The target is the Ig-like V-type domain of the mouse cell adhesion molecule CEACAM5.

Target sequence: GESVLLLVHNLPKNLQSLFWYKGVIAEEKSELIQHIIATSSSLPGPAHSGRETVYSNGSLLLQRVMQNDTGFYTLLTMSTDLKDEIAHVQLQ

Starting antibody Fv, with its heavy chain (HC) and light chain (LC) each numbered sequentially: VH: EVQLVQSGAEVKKPGSSVKVSCKASGYLFYKYAIHWVRQAPGQGLEWIGEIEARDGEPKYNQKFKDRATLTVDKSTSTAYMELSSLRSEDTAVYYCARGLGAYLDNGLAVWGQGTLVTVSS VL: DIQMTQSPSSVSASVGDRVTITCKASQSVYDDLAWYQQKPGKSPKLLIYKVGNLFSGVPSRFSDSGSGTDFTLTISSLQPEDFATYFCQQAYSSPWTFGGGTKVEIK

Predicted complex (target, then binder):
Amino acid sequence: GESVLLLVHNLPKNLQSLFWYKGVIAEEKSELIQHIIATSSSLPGPAHSGRETVYSNGSLLLQRVMQNDTGFYTLLTMSTDLKDEIAHVQLQ
Amino acid sequence: EVQLVQSGAEVKKPGSSVKVSCKASGYLFYKYAIHWVRQAPGQGLEWIGEIEARDGEPKYNQKFKDRATLTVDKSTSTAYMELSSLRSEDTAVYYCARGLGAYLDNGLAVWGQGTLVTVSS
Amino acid sequence: DIQMTQSPSSVSASVGDRVTITCKASQSVYDDLAWYQQKPGKSPKLLIYKVGNLFSGVPSRFSDSGSGTDFTLTISSLQPEDFATYFCQQAYSSPWTFGGGTKVEIK
């Protein structure tokens, strides 16, 4: 039932947007939330549960954590230089 | 590496149809639209339309709306452009292209190698 | 449809020259304009998007300016690899439309 903050470091300079996914694979059905840098706004994805908040530094706040929430989360960063990056963060 | 690889050249008779494929790799296909642009020999570039890979929603240049069909297959990361009722003036190189980002679509950053379609009797 | 008119249609220049290409839109496209380079037998390559944004890997000798209806691409010091055809393209309104092209030839 607690809140957990998933931290990410070293965001790319040319960052356009970022996406959080449940699991190790960044696929459409697992997309939780998108954050758009230019507008500082977020859009829910198909796996969005209403418990997710993304901050401007890229971190993901997940509220009311349950046992089903444990495991890996994937961050995809999209940049204007076509060098998209993937990072994994584990929630225990 | 982001790549768009198109199907091979086609020779078609007037009145027939052609379907050009565009296989995407190196990025999340569902996050971007695929645009289609053609270039007749010695001529400039002409936008045919675009299709959102997420939901398959196409937009067409009105010039082609009655003859062009854009589709996607998310399972194979492939976009398709079909042009029917072909005429000799449809002879051109057909390109697929991808924008810079899902939210800001201000230019065509990645292009396929082009597919020559020749329409002759 | 927004018409894009490029001038000149061709230019002959020497290595080291400053080359200027203009593009005029039939109505305002604000700053939603892109520039492409195309060599014979090759796909177009994006140079600049949304006026002033140099695409990754494009040499700094390429720049553009303008807003509204009048736009300019500048190559500050022409190199042998720069002879090609250049296109402008508005991304403001559907259908997206391209200029007729400017062929840059080396003297």

All structures and binding changes described here are computed predictions, not laboratory measurements.

## Design 1: HC Leu104

The mutation HC p.Leu104Pro replaces a CDR-H3 leucine that only grazes target Gln16. Predicted affinity is essentially unchanged, and the starting design is kept. The proline makes no stable contact. HC Tyr103 leaves target Ile36, while HC Lys31 trades its salt bridge with target Glu31 for packing against target Leu76, which suggests that this bridge is replaceable.

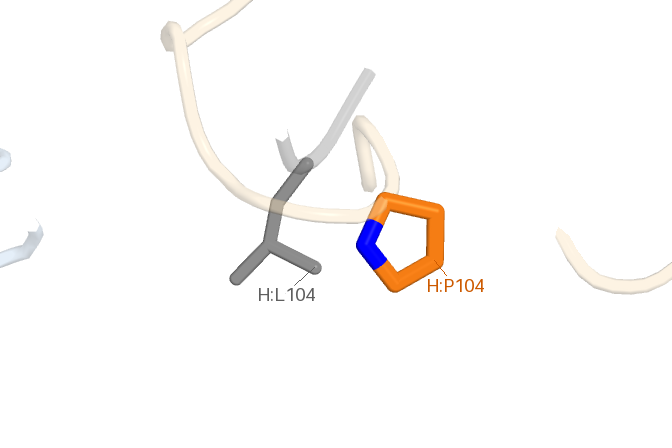
HC p.Leu104Pro, with the old side chain gray and the new one orange; target residues, blue in close-ups, are too distant to appear here. These views use one predicted model apiece and draw its polar contacts as dashes; the discussion ignores those that don't recur across predictions.

## Design 2: HC Tyr32 and Gly101

HC p.Tyr32Lys removes a CDR-H1 ring resting on target Met78, and HC p.Gly101Val enlarges a CDR-H3 residue that brushes target Gln16 and Met78. Predicted affinity decreases. The complex cannot be modelled reliably, so the cause is uncertain: either a charge beside methionine or a β-branched residue in the loop could be unfavorable.

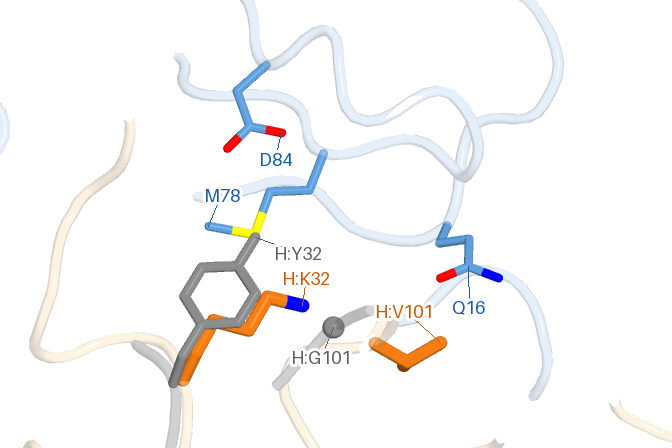
HC p.Tyr32Lys and p.Gly101Val with target Gln16, Met78 and Asp84.

## Design 3: HC Arg98 and LC Phe55

HC p.Arg98Asn and LC p.Phe55Val both alter neighbors of target Leu82. The CDR-H3 arginine touches it lightly, and the CDR-L2 phenylalanine packs against it. The pair lowers predicted affinity and yields no dependable binding geometry. Valine may be too short to cover the leucine, although the arginine's loss could also matter.

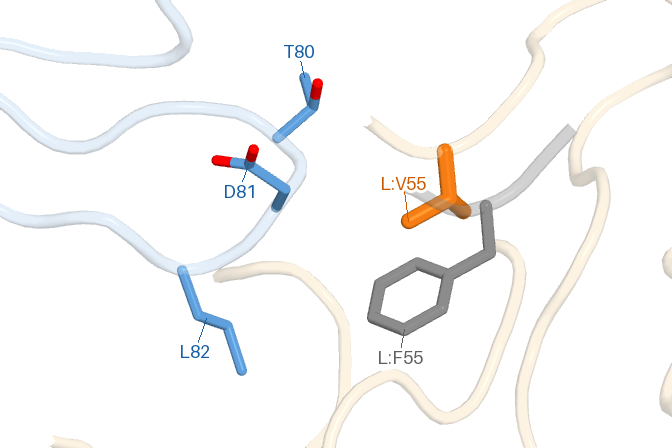
LC p.Phe55Val with target Thr80, Asp81 and Leu82.

## Design 4: HC Tyr30 and LC Phe55

HC p.Tyr30Arg replaces a CDR-H1 tyrosine that hydrogen-bonds to target Tyr21 and Glu31 and lies against Glu28. LC p.Phe55Pro removes the ring on target Leu82. Predicted affinity falls sharply, and the antibody's placement becomes uncertain. Arginine complements the nearby glutamates in charge, but that apparently cannot offset the loss of both aromatic side chains.

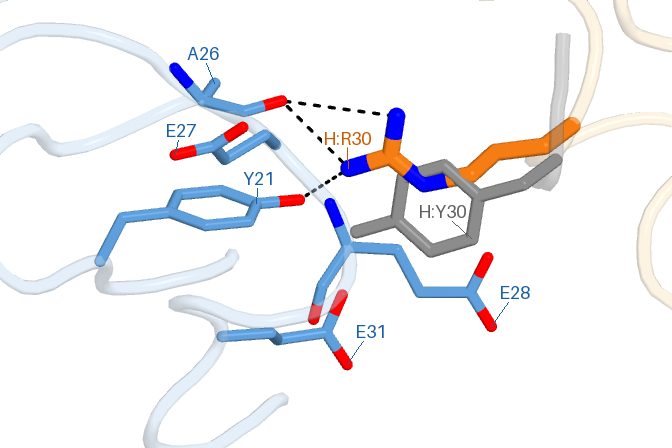
HC p.Tyr30Arg with target Tyr21, Glu28 and Glu31.

## Design 5: HC Tyr32 and Gly101

HC p.Tyr32His changes the ring on target Met78, while HC p.Gly101Leu adds a side chain where glycine skims target Gln16 and Met78. Predicted affinity increases, making this the best design so far, and both mutations are carried forward. HC Leu101 now packs against target Gln16, whereas HC His32 only brushes Met78. The added packing plausibly outweighs the lighter ring contact, but neither mutation is tested alone.

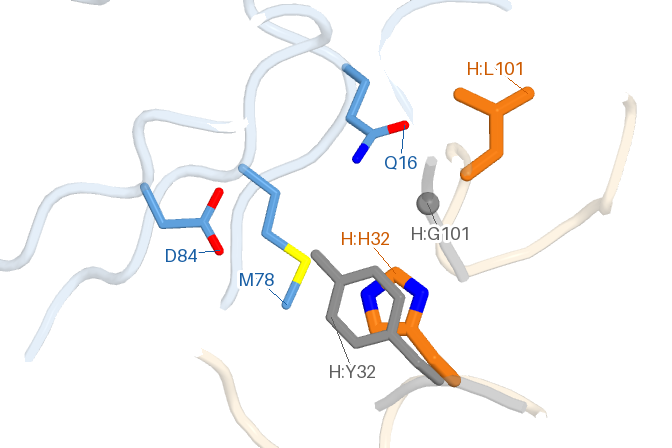
HC p.Tyr32His and p.Gly101Leu with target Gln16, Met78 and Asp84.

## Design 6: HC Tyr27 and Leu28

In CDR-H1, HC p.Tyr27Val replaces a residue in marginal contact with target Asp84, and HC p.Leu28Phe replaces one packed against target Leu76. A large decrease in predicted affinity follows. The valine reaches target Leu76, and the phenylalanine spreads over Phe19, Leu76, Thr77, Met78 and Asp84. However, HC Lys31 loses target Met78 and HC Tyr103 loses target Ile36. The new contacts may come at the expense of more useful ones.

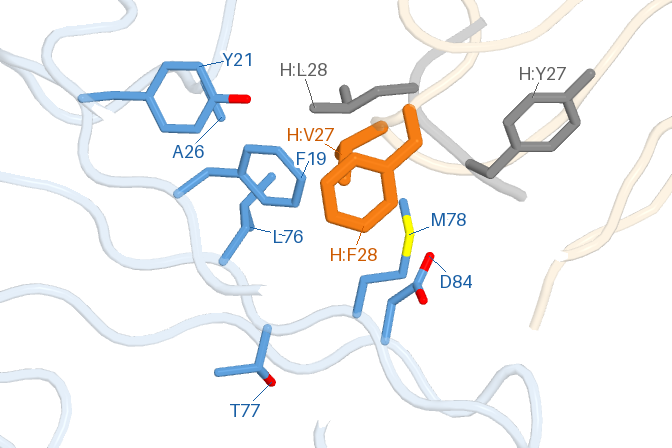
HC p.Tyr27Val and p.Leu28Phe with target Phe19, Leu76, Met78 and Asp84.

## Design 7: HC Tyr30 and Leu101

HC p.Tyr30Val removes the hydrogen-bonding partner of target Tyr21 and Glu31, and HC p.Leu101Asp puts an acid in place of the leucine on target Gln16. Predicted affinity drops steeply, with no trustworthy model of the complex. Valine has no hydroxyl and aspartate offers little nonpolar surface, so both could contribute.

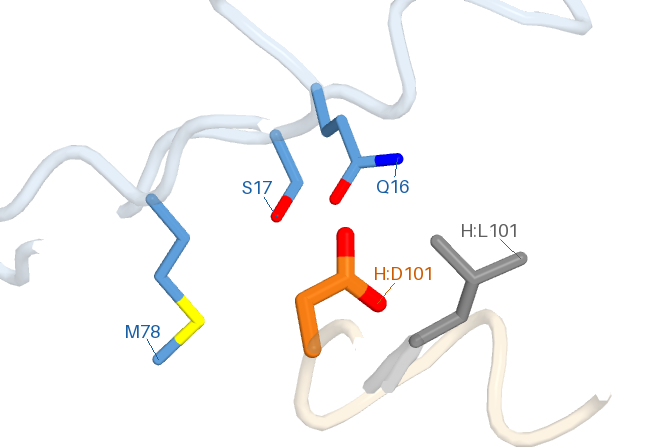
HC p.Leu101Asp with target Gln16, Ser17 and Met78.

## Design 8: HC Arg98 and Ala102

HC p.Arg98Tyr and p.Ala102Ser alter CDR-H3 residues with only faint contacts, the arginine to target Leu82 and the alanine to target Phe19 and Met78. Predicted affinity decreases. Neither new residue holds a contact, and the antibody shifts. HC Tyr27 gains packing with target Leu76 and Ile86 and a backbone hydrogen bond to Asp84. Meanwhile, HC Lys31 leaves target Met78, and HC Arg54 loses its salt bridges to target Glu28 and Glu31. Residues with little direct contact may thus help orient the binder.

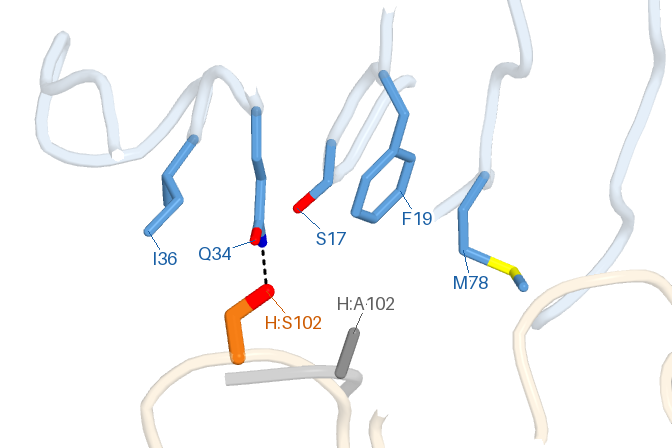
HC p.Ala102Ser with target Ser17, Phe19, Ile36 and Met78.

## Design 9: HC Tyr30 and Ala102

HC p.Tyr30Asn shortens the side chain bonded to target Tyr21 and Glu31, while HC p.Ala102Val enlarges the one at the edge of target Phe19 and Met78. Predicted affinity is much lower, and no reliable arrangement emerges. Asparagine can form hydrogen bonds but probably lacks the reach, and valine may crowd its loop.

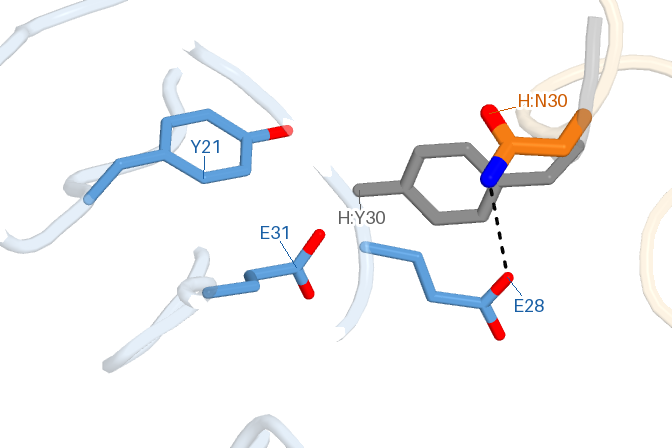
HC p.Tyr30Asn with target Tyr21, Glu28 and Glu31.

## Design 10: HC Leu28 and Leu101

HC p.Leu28Gly and p.Leu101His replace the leucines lying against target Leu76 and Gln16, respectively. Together they greatly reduce predicted affinity. The model is too uncertain to show new contacts, but lost nonpolar packing and a looser CDR-H1 are plausible causes.

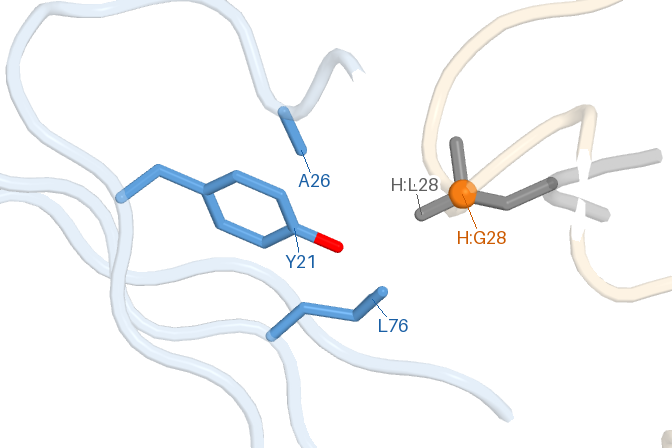
HC p.Leu28Gly with target Tyr21, Ala26 and Leu76.

## Design 11: HC Lys31

HC p.Lys31Pro replaces a CDR-H1 lysine that lies against target Phe19 and Met78 and forms a salt bridge with Glu31. Predicted affinity increases greatly, and this becomes the best design so far.

Proline keeps the packing but gives up the bridge, and HC Arg54 loses its own bridge to target Glu28. In return, HC Tyr30 settles against target Tyr21 and Glu31, and HC His32 against target Met78. As the sole mutation, proline earns the credit. Its ring restricts the backbone and probably holds the loop in a shape that seats both neighbors well.

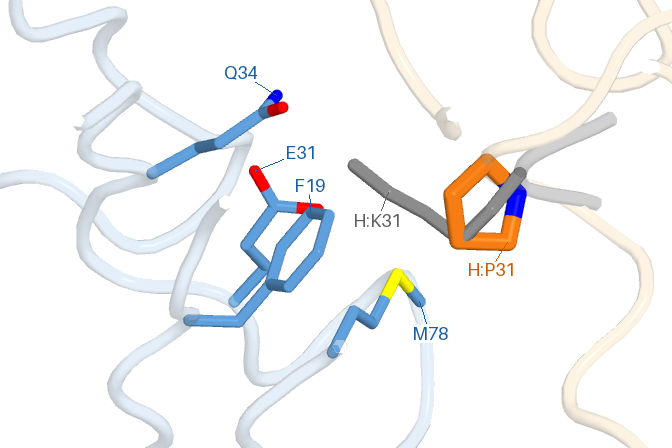
HC p.Lys31Pro with target Phe19, Glu31, Gln34 and Met78.

## Design 12: HC Asn106 and LC Ala91

HC p.Asn106Tyr in CDR-H3 and LC p.Ala91Asp in CDR-L3 change residues with no persistent target contact. Predicted affinity stays about level, so design 11 is retained. The tyrosine grazes target Ala38, the aspartate engages nothing on the target, and HC Val110 gains packing against target Leu82. These additions seem too minor to matter.

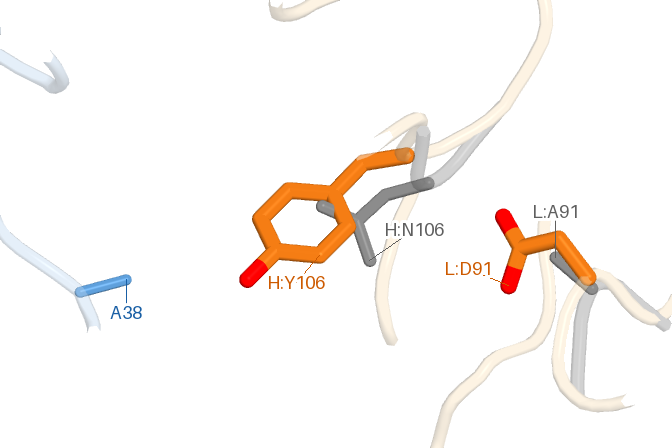
HC p.Asn106Tyr and LC p.Ala91Asp with target Ala38.

## Design 13: LC Ala91

LC p.Ala91Asp is now made alone, at an alanine that does not engage the target. There is no appreciable change in predicted affinity, and the mutation is not kept. Aspartate also forms no lasting contact, consistent with a position outside the interface.

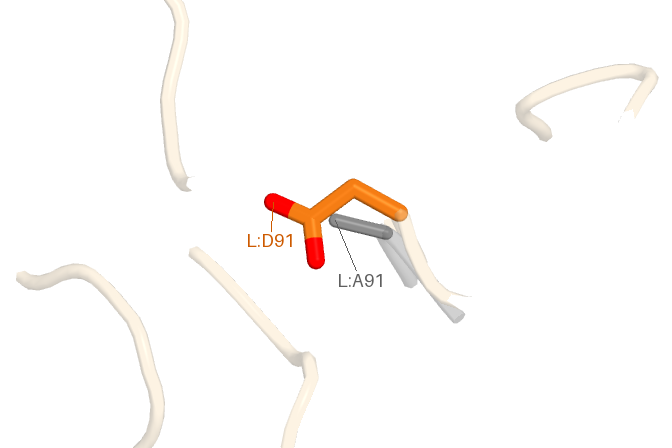
LC p.Ala91Asp, with no target residue near enough to draw.

## Design 14: HC Pro31 and Tyr103

HC p.Pro31Trp replaces the proline on target Phe19 and Met78, and HC p.Tyr103Lys replaces the CDR-H3 ring on target Ile36 and Leu43. Predicted affinity decreases sharply, leaving the binding mode unresolved. Tryptophan adds bulk without restraining the backbone, and lysine brings charge to a hydrophobic patch. Either could explain the loss.

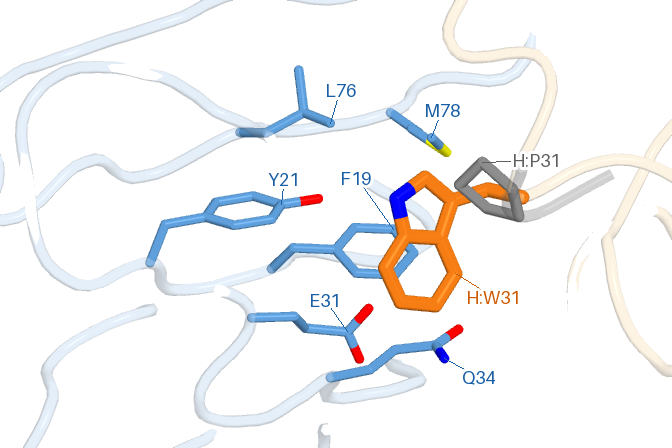
HC p.Pro31Trp laid onto the earlier design's pose, with target Phe19, Tyr21, Leu76 and Met78.

## Design 15: HC Arg54 and LC Phe55

HC p.Arg54Gln neutralizes the CDR-H2 residue that forms a salt bridge with target Glu31, and LC p.Phe55Tyr adds a hydroxyl to the ring on target Leu82. The result is a large fall in predicted affinity. The glutamine packs against and hydrogen-bonds to target Glu28, while the tyrosine only skims target Thr80 and Leu82.

Elsewhere, HC Leu28 gains target Met78, and HC Tyr103 exchanges target Ile36 for Phe19. HC Tyr30 and Pro31 lose their packing with target Tyr21 and Met78, respectively. Seemingly mild substitutions appear to unsettle the wider interface, though their effects cannot be separated.

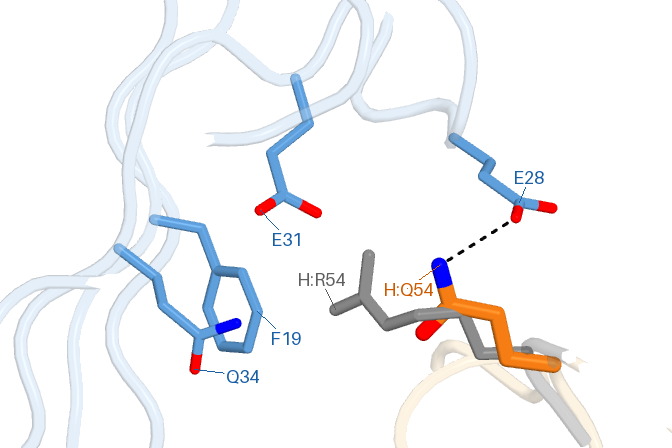
HC p.Arg54Gln with target Phe19, Glu28, Glu31 and Gln34.

## Design 16: HC Ala102 and Asn106

HC p.Ala102Pro changes an alanine that now rests on target Met78, and HC p.Asn106Tyr changes an asparagine with no stable contact. Predicted affinity rises, and both mutations join the best design so far.

Proline stays on target Met78, and tyrosine lightly touches Gln16 and Ala38. HC Leu100, Leu101 and Leu104 gain packing with target Leu82, Met78 and Ile36, respectively, although HC Leu28 leaves target Leu76 and HC Ala109 leaves target Leu82. Proline may shape CDR-H3 to present its leucines. The tyrosine's lack of effect in design 12 fits this reading, but a joint effect remains possible.

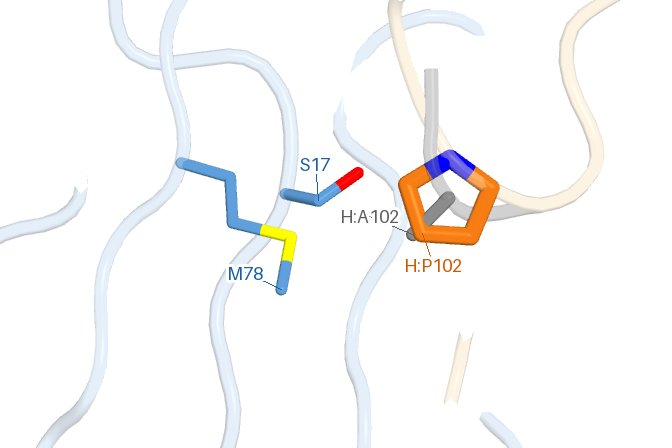
HC p.Ala102Pro with target Ser17 and Met78.

## Design 17: HC Tyr30 and Pro31

HC p.Tyr30Gly removes the side chain engaging target Tyr21, Glu28 and Glu31, and HC p.Pro31Gly removes the ring on target Phe19 and Met78. Predicted affinity decreases steeply, and no credible complex is obtained. Adjacent glycines probably cost the loop both its contacts and its rigidity.

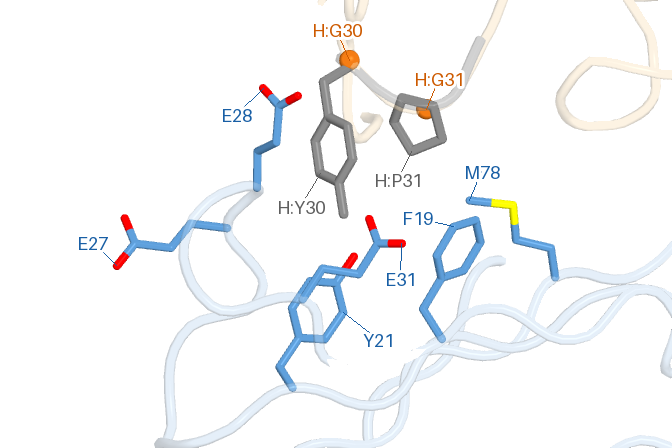
HC p.Tyr30Gly and p.Pro31Gly laid onto the earlier design's pose, with target Phe19, Tyr21, Glu31 and Met78.

## What the target asks of a binder

Design 16 is the best overall, with a confidently modelled interface and a predicted affinity far above the start. It carries HC p.Lys31Pro, p.Tyr32His, p.Gly101Leu, p.Ala102Pro and p.Asn106Tyr, with the LC unchanged.

Final sequence: VH: EVQLVQSGAEVKKPGSSVKVSCKASGYLFYPHAIHWVRQAPGQGLEWIGEIEARDGEPKYNQKFKDRATLTVDKSTSTAYMELSSLRSEDTAVYYCARGLLPYLDYGLAVWGQGTLVTVSS VL: DIQMTQSPSSVSASVGDRVTITCKASQSVYDDLAWYQQKPGKSPKLLIYKVGNLFSGVPSRFSDSGSGTDFTLTISSLQPEDFATYFCQQAYSSPWTFGGGTKVEIK

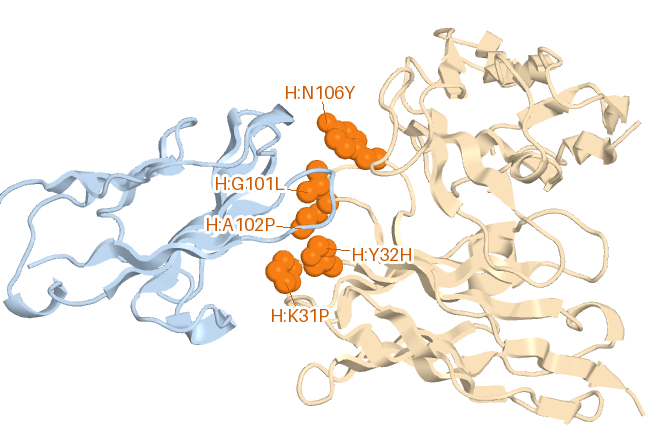
The final complex, with the target pale blue, the binder pale orange and side chains that differ from the start as orange spheres.

At the target's acidic patch, the predictions favor tyrosine at HC 30, which hydrogen-bonds to target Tyr21 and Glu31. Positive side chains complement it: HC Arg54 pairs with target Glu31, and HC framework Lys74 with target Glu28.

Around target Phe19 and Met78, they favor compact, rigid, nonpolar residues. Proline at HC 31 has the clearest support, while HC His32, Leu101 and Pro102 are supported only as members of paired mutations. Hydrophobic and aromatic side chains cover most of the remaining site, with HC Tyr103 and Leu104 on target Ile36, and HC Leu100, HC Val110 and LC Phe55 around target Leu82. LC Tyr49 and Ser56 meet the adjacent target Thr80 and Asp81.

The predictions disfavor every design that replaces HC Tyr30, HC Leu28, HC Arg98 or LC Phe55, along with those that neutralize HC Arg54 or put charge at HC 32, 101 or 103. Because these losses all come from paired mutations, each position is a caution rather than a proven requirement. Overall, the models favor keeping the polar anchors and steadying the loops that pack against the target over simply adding bulk.